The starting design was an 88-residue helical minibinder modelled against a MADF domain-containing protein from Endopterygota.

Target: MKGLVNDVWKRIADTMGVPVHELKKKKESLMTSFRANLKKKLLSLKSGAGEEDAYQPIWIFYDVMEVFLRNVYESTSIMNSEENVSKTKQFFNYIYLKQTHHTI

Starting design: MEEEEIAEIIEKILKNAASMLFPKKAKIIVKEIEKIFKKYLKKEDKTEESLVDALIDVFKFVKKVGGGSEDKIIDFSEMIIFLVERLQ

Predicted starting complex, target first:
């Protein structure tokens, strides 16, 4: 499990021709931006105001990840007691909490 | 969730990400992703290691043809790492 993730880091770094620590630095910057944009999304959903999502790497990453995390979330959670609108907000909140350094 | 179902979800995610990050090369990258995952899905022993091998093969192809924007290639790599972390 942890060895598999470390292997992926090494193999990607080798492919890029850059050190792993450079890739990890970029990941932290990306995750910081991702969390800020996710927080804005959650706040816009609460207030009912529209959020203008510009085309950005973190935003694209977020949209693409929704499909994966939604399928995992629905198969592993006891979510069936919620309303459809509440379900959408709960899903995005789940993603937000998971990305704020949640301990396994 | 069965490894086949997980792999199909991951394939969809990678195809969507490639299309968003590399719109001019999307067709070529999507076709290669489909080819790589078709080969993985035909394997008798579908291990996590062979899934990782498929992910790395996709990344190598994206690096090769996606050229020009290192930031987009790095973003694609971070998505792969994120996926691997979530499989655990």
């Amino acid at each position: 499990m942890k060895g598999l993730v470390n292997d992926v880091w090494k193999r990607i770094a080798d492919t890029m021709g850059v050190p792993v620590h450079e890739l990890k630095k970029k990941k932290e910057s990306l995750m910081t931006s991702f969390r800020a944009n996710l927080k804005k999304k959650l706040l816009s959903l609460k207030s009912g105001a529209g959020e203008e999502d510009a085309y950005q790497p973190i935003w694209i990453f977020y949209d693409v990840m929704e499909v994966f995390l939604r399928n995992v979330y629905e198969s592993t959670s006891i979510m069936n007691s919620e309303e459809n609108v509440s379900k959408t907000k709960q899903f995005f909140n789940y993603i937000y909490l998971k990305q704020t350094h949640h301990t396994i | 969730m069965e490894e086949e179902e997980i792999a199909e979800i991951i394939e969809k995610i990678l195809k969507n990400a490639a299309s968003m990050l590399f719109p001019k090369k999307a067709k070529i990258i999507v076709k290669e992703i489909e080819k790589i995952f078709k080969k993985y899905l035909k394997k008798e022993d579908k291990t996590e290691e062979s899934l990782v091998d498929a992910l790395i093969d996709v990344f190598k192809f994206v690096k090769k043809v996606g050229g020009g924007s290192e930031d987009k290639i790095i973003d694609f790599s971070e998505m792969i790492i994120f996926l691997v972390e979530r499989l655990q």

The binder's helix 4 ran along a largely hydrophobic surface that included target V5, W9, I12, M16, M65 and F68. Helix 3 lay against the target's stretch from L4 to M16, and helix 1 covered target I60, V64 and F68. Salt bridges joined binder D53 to target R11 and binder E85 to target K27. All structures and binding effects here, however plausible, were computed rather than measured.

## Variant 1: V84K, R86K

The V84K/R86K variant's predicted affinity for the target fell sharply. Binder V84 had nestled among target L4, V5 and V8, while R86 had touched target F68 and hydrogen-bonded to Q99. The variant could not be placed reliably. A charge in that greasy cluster seems the likelier culprit, though neither swap was tested alone.

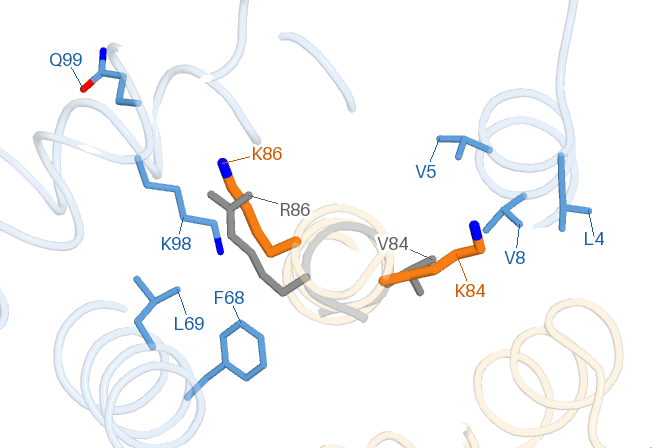
R86K and V84K near target F68, Q99, L4, V5 and V8, with old side chains gray, new ones orange and target residues blue. The close-ups each come from a single predicted structure, whose polar contacts are dashed; the description keeps to bonds found in a majority of the models.

## Variant 2: I13V, K60P, D71N

With I13V, K60P and D71N, the binder was predicted to hold the target about as firmly. The shorter V13 still reached target F68, position 60 only grazed target T15, and position 71 had no lasting partner. These modest roles may explain the tolerance, even for a helix-straining proline. The swaps were not kept.

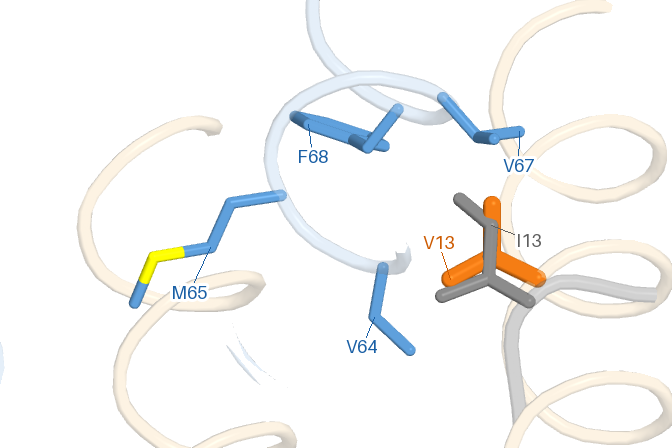
I13V beside target V64, M65, V67 and F68.

## Variant 3: I74F

With I74F in place, the binder roughly matched the best design so far, still the starting one, in predicted binding. The ring kept isoleucine's contacts with target M16 and K26 and added L23, but binder K63 and I73 lost M16, and S77 lost I12. Gains and losses may have cancelled, and I74 stayed.

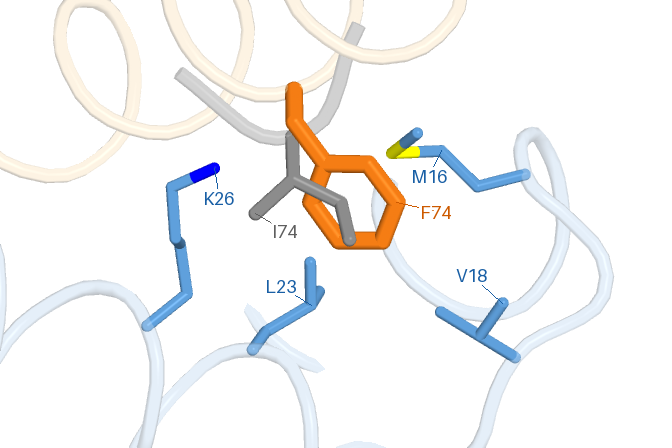
I74F among target M16, V18, L23 and K26.

## Variant 4: E48A, F82K, L83P

This variant's computed affinity dropped steeply. Binder E48 had only skimmed the target, but F82 had rested on target M65 and L69, and L83 on F68. No dependable binding arrangement emerged. Lysine would put charge on that nonpolar patch, and proline, lacking a backbone NH, could disrupt helix 4.

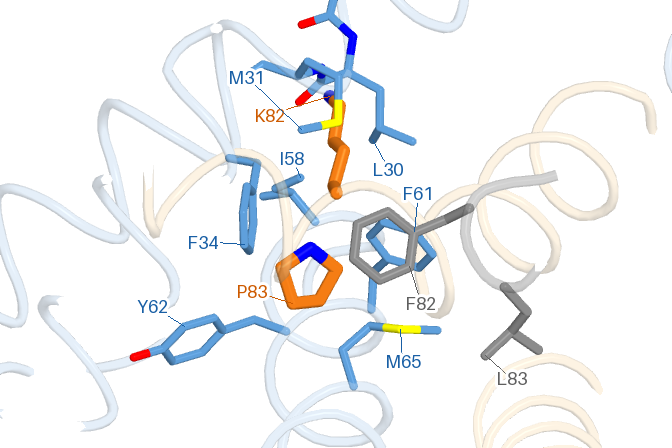
F82K and L83P, with the variant overlaid on the earlier design's pose, near target L30, F61 and M65.

## Variant 5: I10V, D53K, S77T

With these swaps, the binder was expected to hold the target far less firmly. Binder I10 had lacked a steady partner, D53 had paired with target R11, and S77 had sat against target I12. The new complex was too uncertain to interpret. Reversing the charge opposite R11 could cause repulsion, and threonine might crowd I12.

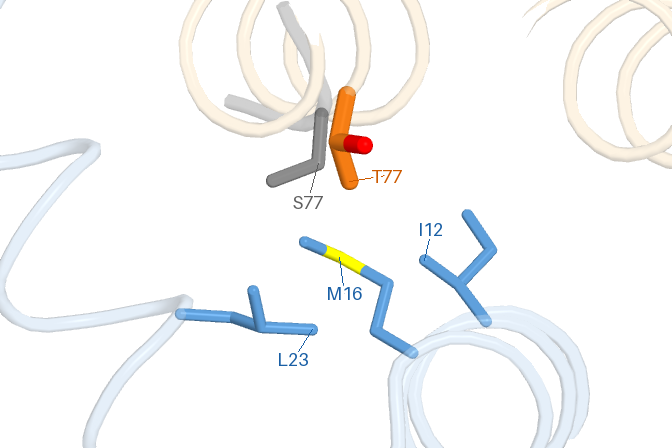
S77T near target I12, M16 and L23.

## Variant 6: I56K, I81V, R86Q

Carrying I56K, I81V and R86Q, the binder was predicted to underperform the best design so far by a wide margin. Binder I56 had leaned on target R11, I81 on W9 and I12, and R86 on F68 and Q99. The variant found no convincing placement. Lysine beside the positive R11 is one plausible cause.

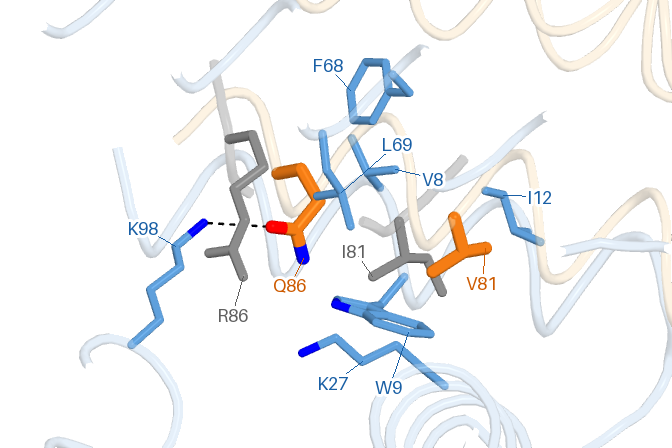
R86Q and I81V with target W9, I12, F68 and K98.

## Variant 7: L21F, E85S

The L21F/E85S variant's modelled affinity decreased greatly. Binder L21 had only brushed target I60, whereas E85 had touched target V5 and paired with K27. The new contacts could not be trusted, but serine, short and uncharged, cannot form that salt bridge.

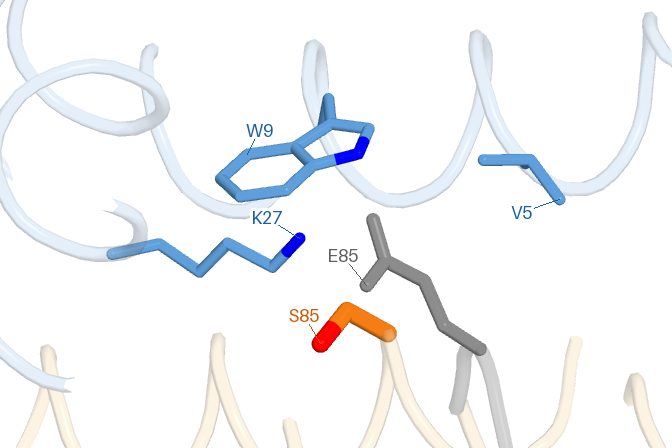
E85S near target V5, W9 and K27.

## Variant 8: L83D, R86P

With L83D and R86P, the predicted hold on the target was much weaker. Both original residues had met target F68, and the variant had no well-defined fit. Aspartate is a poor partner for an aromatic face, and proline could distort the end of helix 4.

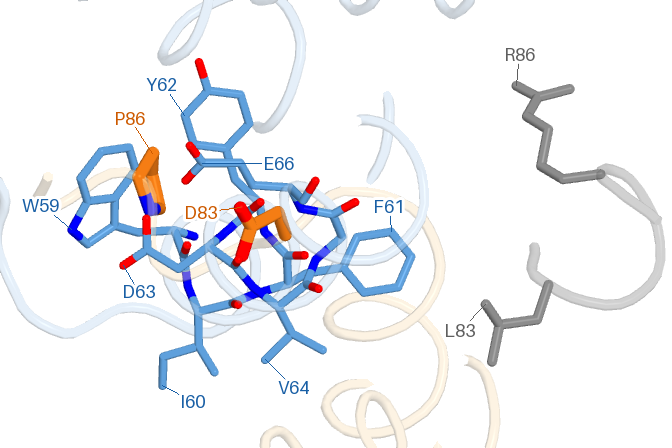
L83D and R86P, with the variant superimposed on the earlier design's pose, near target F61, V64 and M65.

## Variant 9: K60Y, I73F

With K60Y and I73F in place, the binder fell short of the best design so far in the prediction. Binder K60 had grazed target T15, and I73 had lain against target M16. The added bulk might have been hard to accommodate, but the uncertain complex offered no explanation.

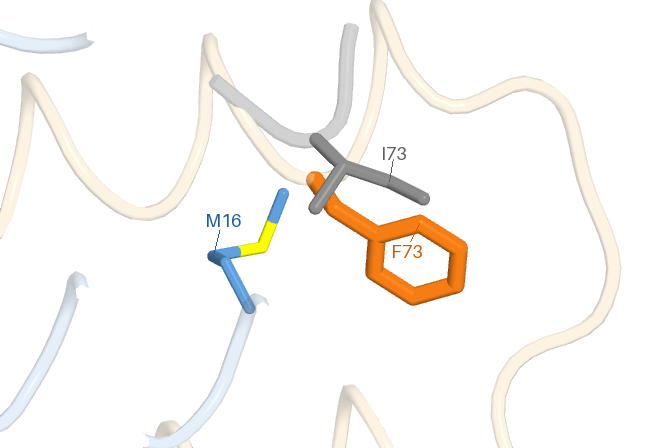
I73F beside target M16.

## Variant 10: S77G, E78V

The S77G/E78V variant's predicted affinity increased. Binder G77 made lighter contact with target I12 than serine had, while V78 retained glutamate's contacts with target K27 and L30. Valine may better suit the leucine and the lysine's hydrocarbon stem, and glycine may let the helix settle closer. Their contributions could not be separated, and both were carried forward.

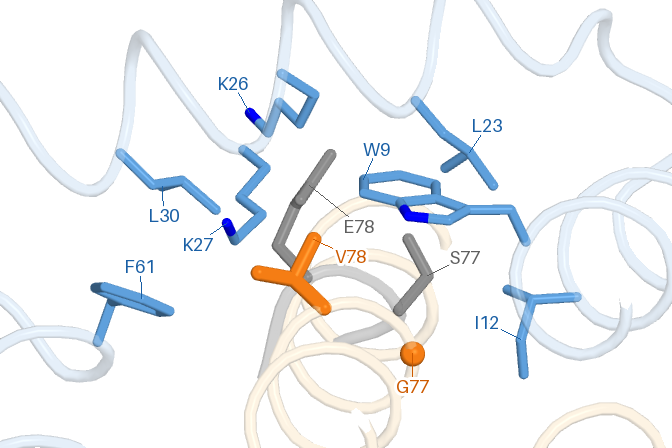
E78V and S77G with target I12, K27 and L30.

## Variant 11: F59L, G77S, M79R

With these swaps, the binder was predicted to hold the target less firmly. Binder L59 preserved the contacts with target I12, T15 and M16, and the restored S77 met M16. Binder M79 had nestled among target F61, V64, M65 and F68; arginine lost F61 and hydrogen-bonded to the V64 backbone. That bond may not have repaid placing a charge among nonpolar residues, though the other swaps could share the blame.

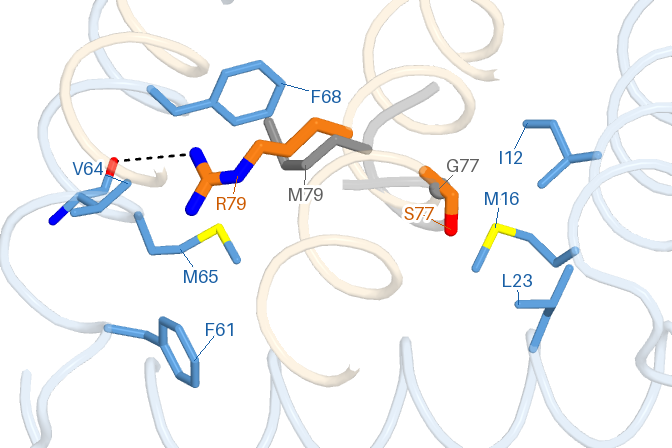
M79R and G77S with target I12, M16, F61, V64, M65 and F68.

## Variant 12: L21F, E49N

With L21F and E49N in place, the binder was computed to perform about level with the best design so far. Binder F21 added target F61 to leucine's contacts with I60 and V64, while position 49 still only skimmed target L4. Neither swap was kept. Tolerance of L21F here points toward E85S as the problem in variant 7, although the background differed.

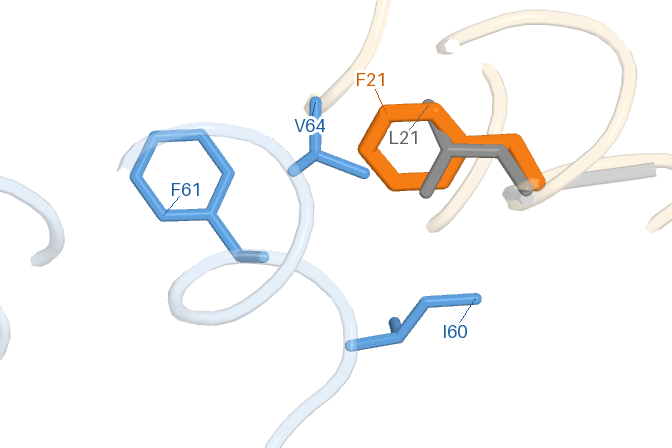
L21F beside target I60, F61 and V64.

## Variant 13: A17G, E85I

The A17G/E85I variant's expected affinity decreased. Binder position 17 still only brushed target V64, and I85 kept target V5 but lost the salt bridge to K27. Together with variant 7, this suggests the charge pair mattered, although glycine might also have loosened helix 1.

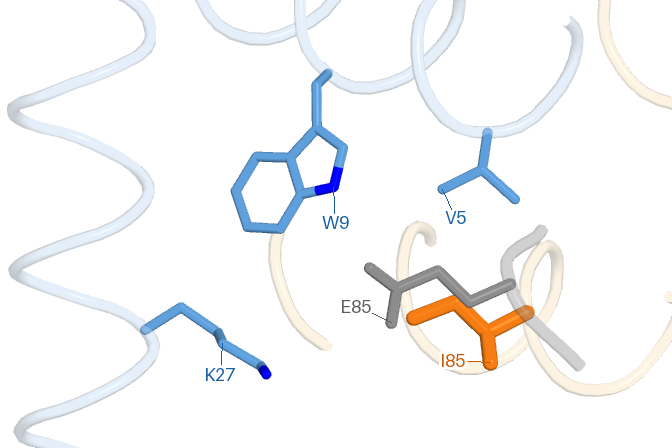
E85I with target V5, W9 and K27.

## Variant 14: D75L

With D75L, the binder was predicted to hold the target more firmly. Aspartate had touched target F61, whereas leucine reached L30, F61 and M65. Binder L21, D71 and K72 also gained contact with F61. Replacing a carboxylate with hydrocarbon probably completed this hydrophobic cluster. As the only swap, D75L earned the credit, and it was carried forward.

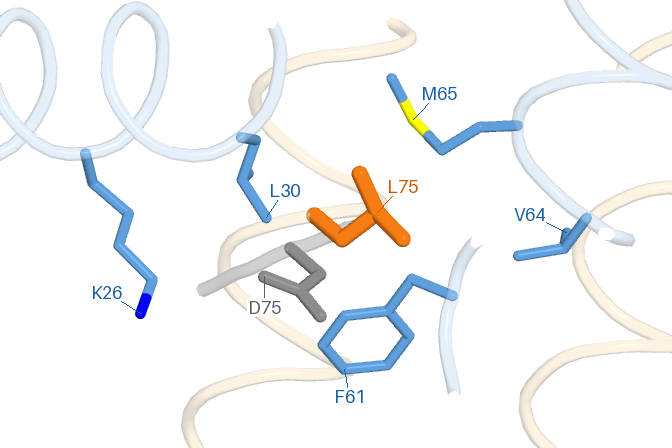
D75L among target K26, L30, F61, V64 and M65.

## Variant 15: I81V, F82I, R86Q

With these three swaps in place, the binder outperformed the best design so far in modelled binding. Binder V81 kept target W9 but lost I12, and I82 kept target F68 and L69 but lost V72 and K98. By now, binder R86 had been hydrogen-bonding to target T76 while lying near the like-charged K98; glutamine retained only its contact with target V72.

Relief of that repulsion may have outweighed the lost contacts, though no swap was isolated. All three were kept. Since I81V and R86Q also appeared in variant 6, suspicion there shifts toward I56K.

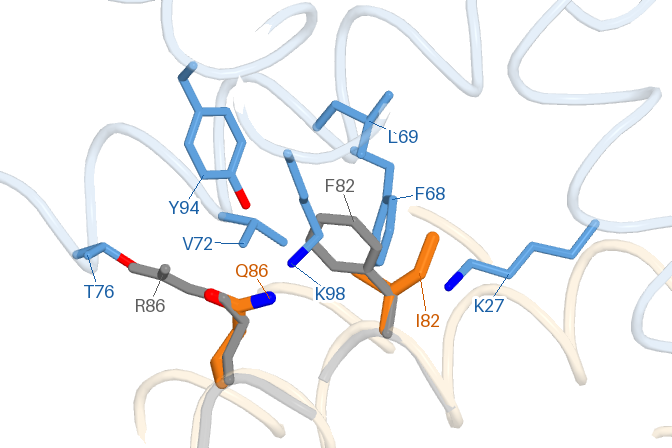
F82I and R86Q with target F68, L69, V72, T76 and K98.

## Variant 16: I73F

The I73F variant's predicted affinity was essentially maintained. Like isoleucine, the ring rested on target M16, and it found no additional partner. The swap was not kept. Its tolerance here suggests that K60Y or the earlier background accounted for variant 9.

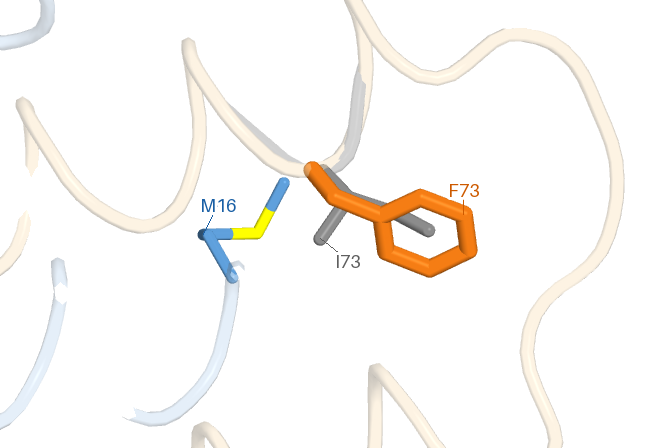
I73F next to target M16.

## Variant 17: I13Y, M20Y

With I13Y and M20Y, the binder was expected to hold the target about as firmly. Binder Y13 kept target F68, N71 and V72, adding S75 and a hydrogen bond to the N71 backbone. Binder Y20 kept target D63 and V64 but lost V67. The changes may have offset each other, and neither was retained.

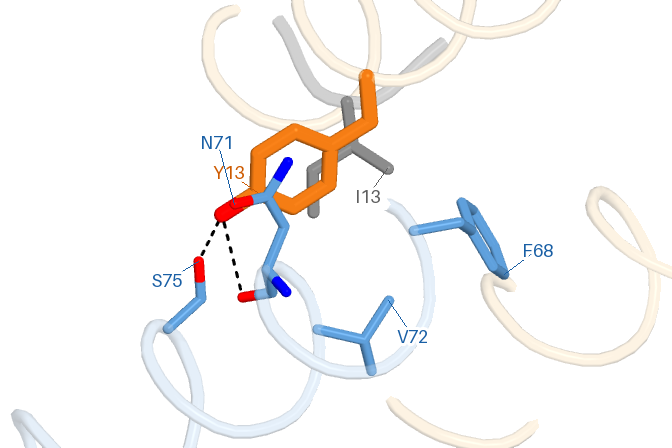
I13Y beside target F68, N71, V72 and S75.

## The final design and what the target wants

Variant 15 was the best overall, with a confidently modelled interface and far stronger predicted binding than the start. It carried D75L, S77G, E78V, I81V, F82I and R86Q, all in helix 4.

Final design: MEEEEIAEIIEKILKNAASMLFPKKAKIIVKEIEKIFKKYLKKEDKTEESLVDALIDVFKFVKKVGGGSEDKIILFGVMIVILVEQLQ

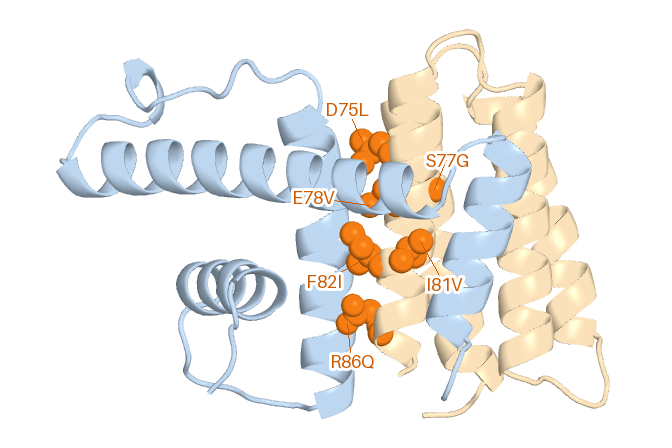
The whole final complex, with the target pale blue, the binder pale orange and side chains that differ from the start as orange spheres.

The predictions favored an intact helix 4 with a hydrophobic face: binder L75 against target F61 and M65, M79 against V64 and F68, I82 and L83 around F68, V81 against W9, and V84 among L4, V5 and V8. The evidence was clearest for position 75, since most other swaps came in groups. Glycine at binder 77 with valine at 78 was favored, as was the combination placing neutral glutamine at 86, near target K98.

They also favored keeping acidic binder D53 and E85 opposite target R11 and K27, and a nonpolar residue at binder 56. Larger aromatics at binder 13, 20, 21, 73 and 74 brought no predicted gain. The changes to avoid appeared to be charges on the hydrophobic face, broken salt bridges and prolines in helix 4.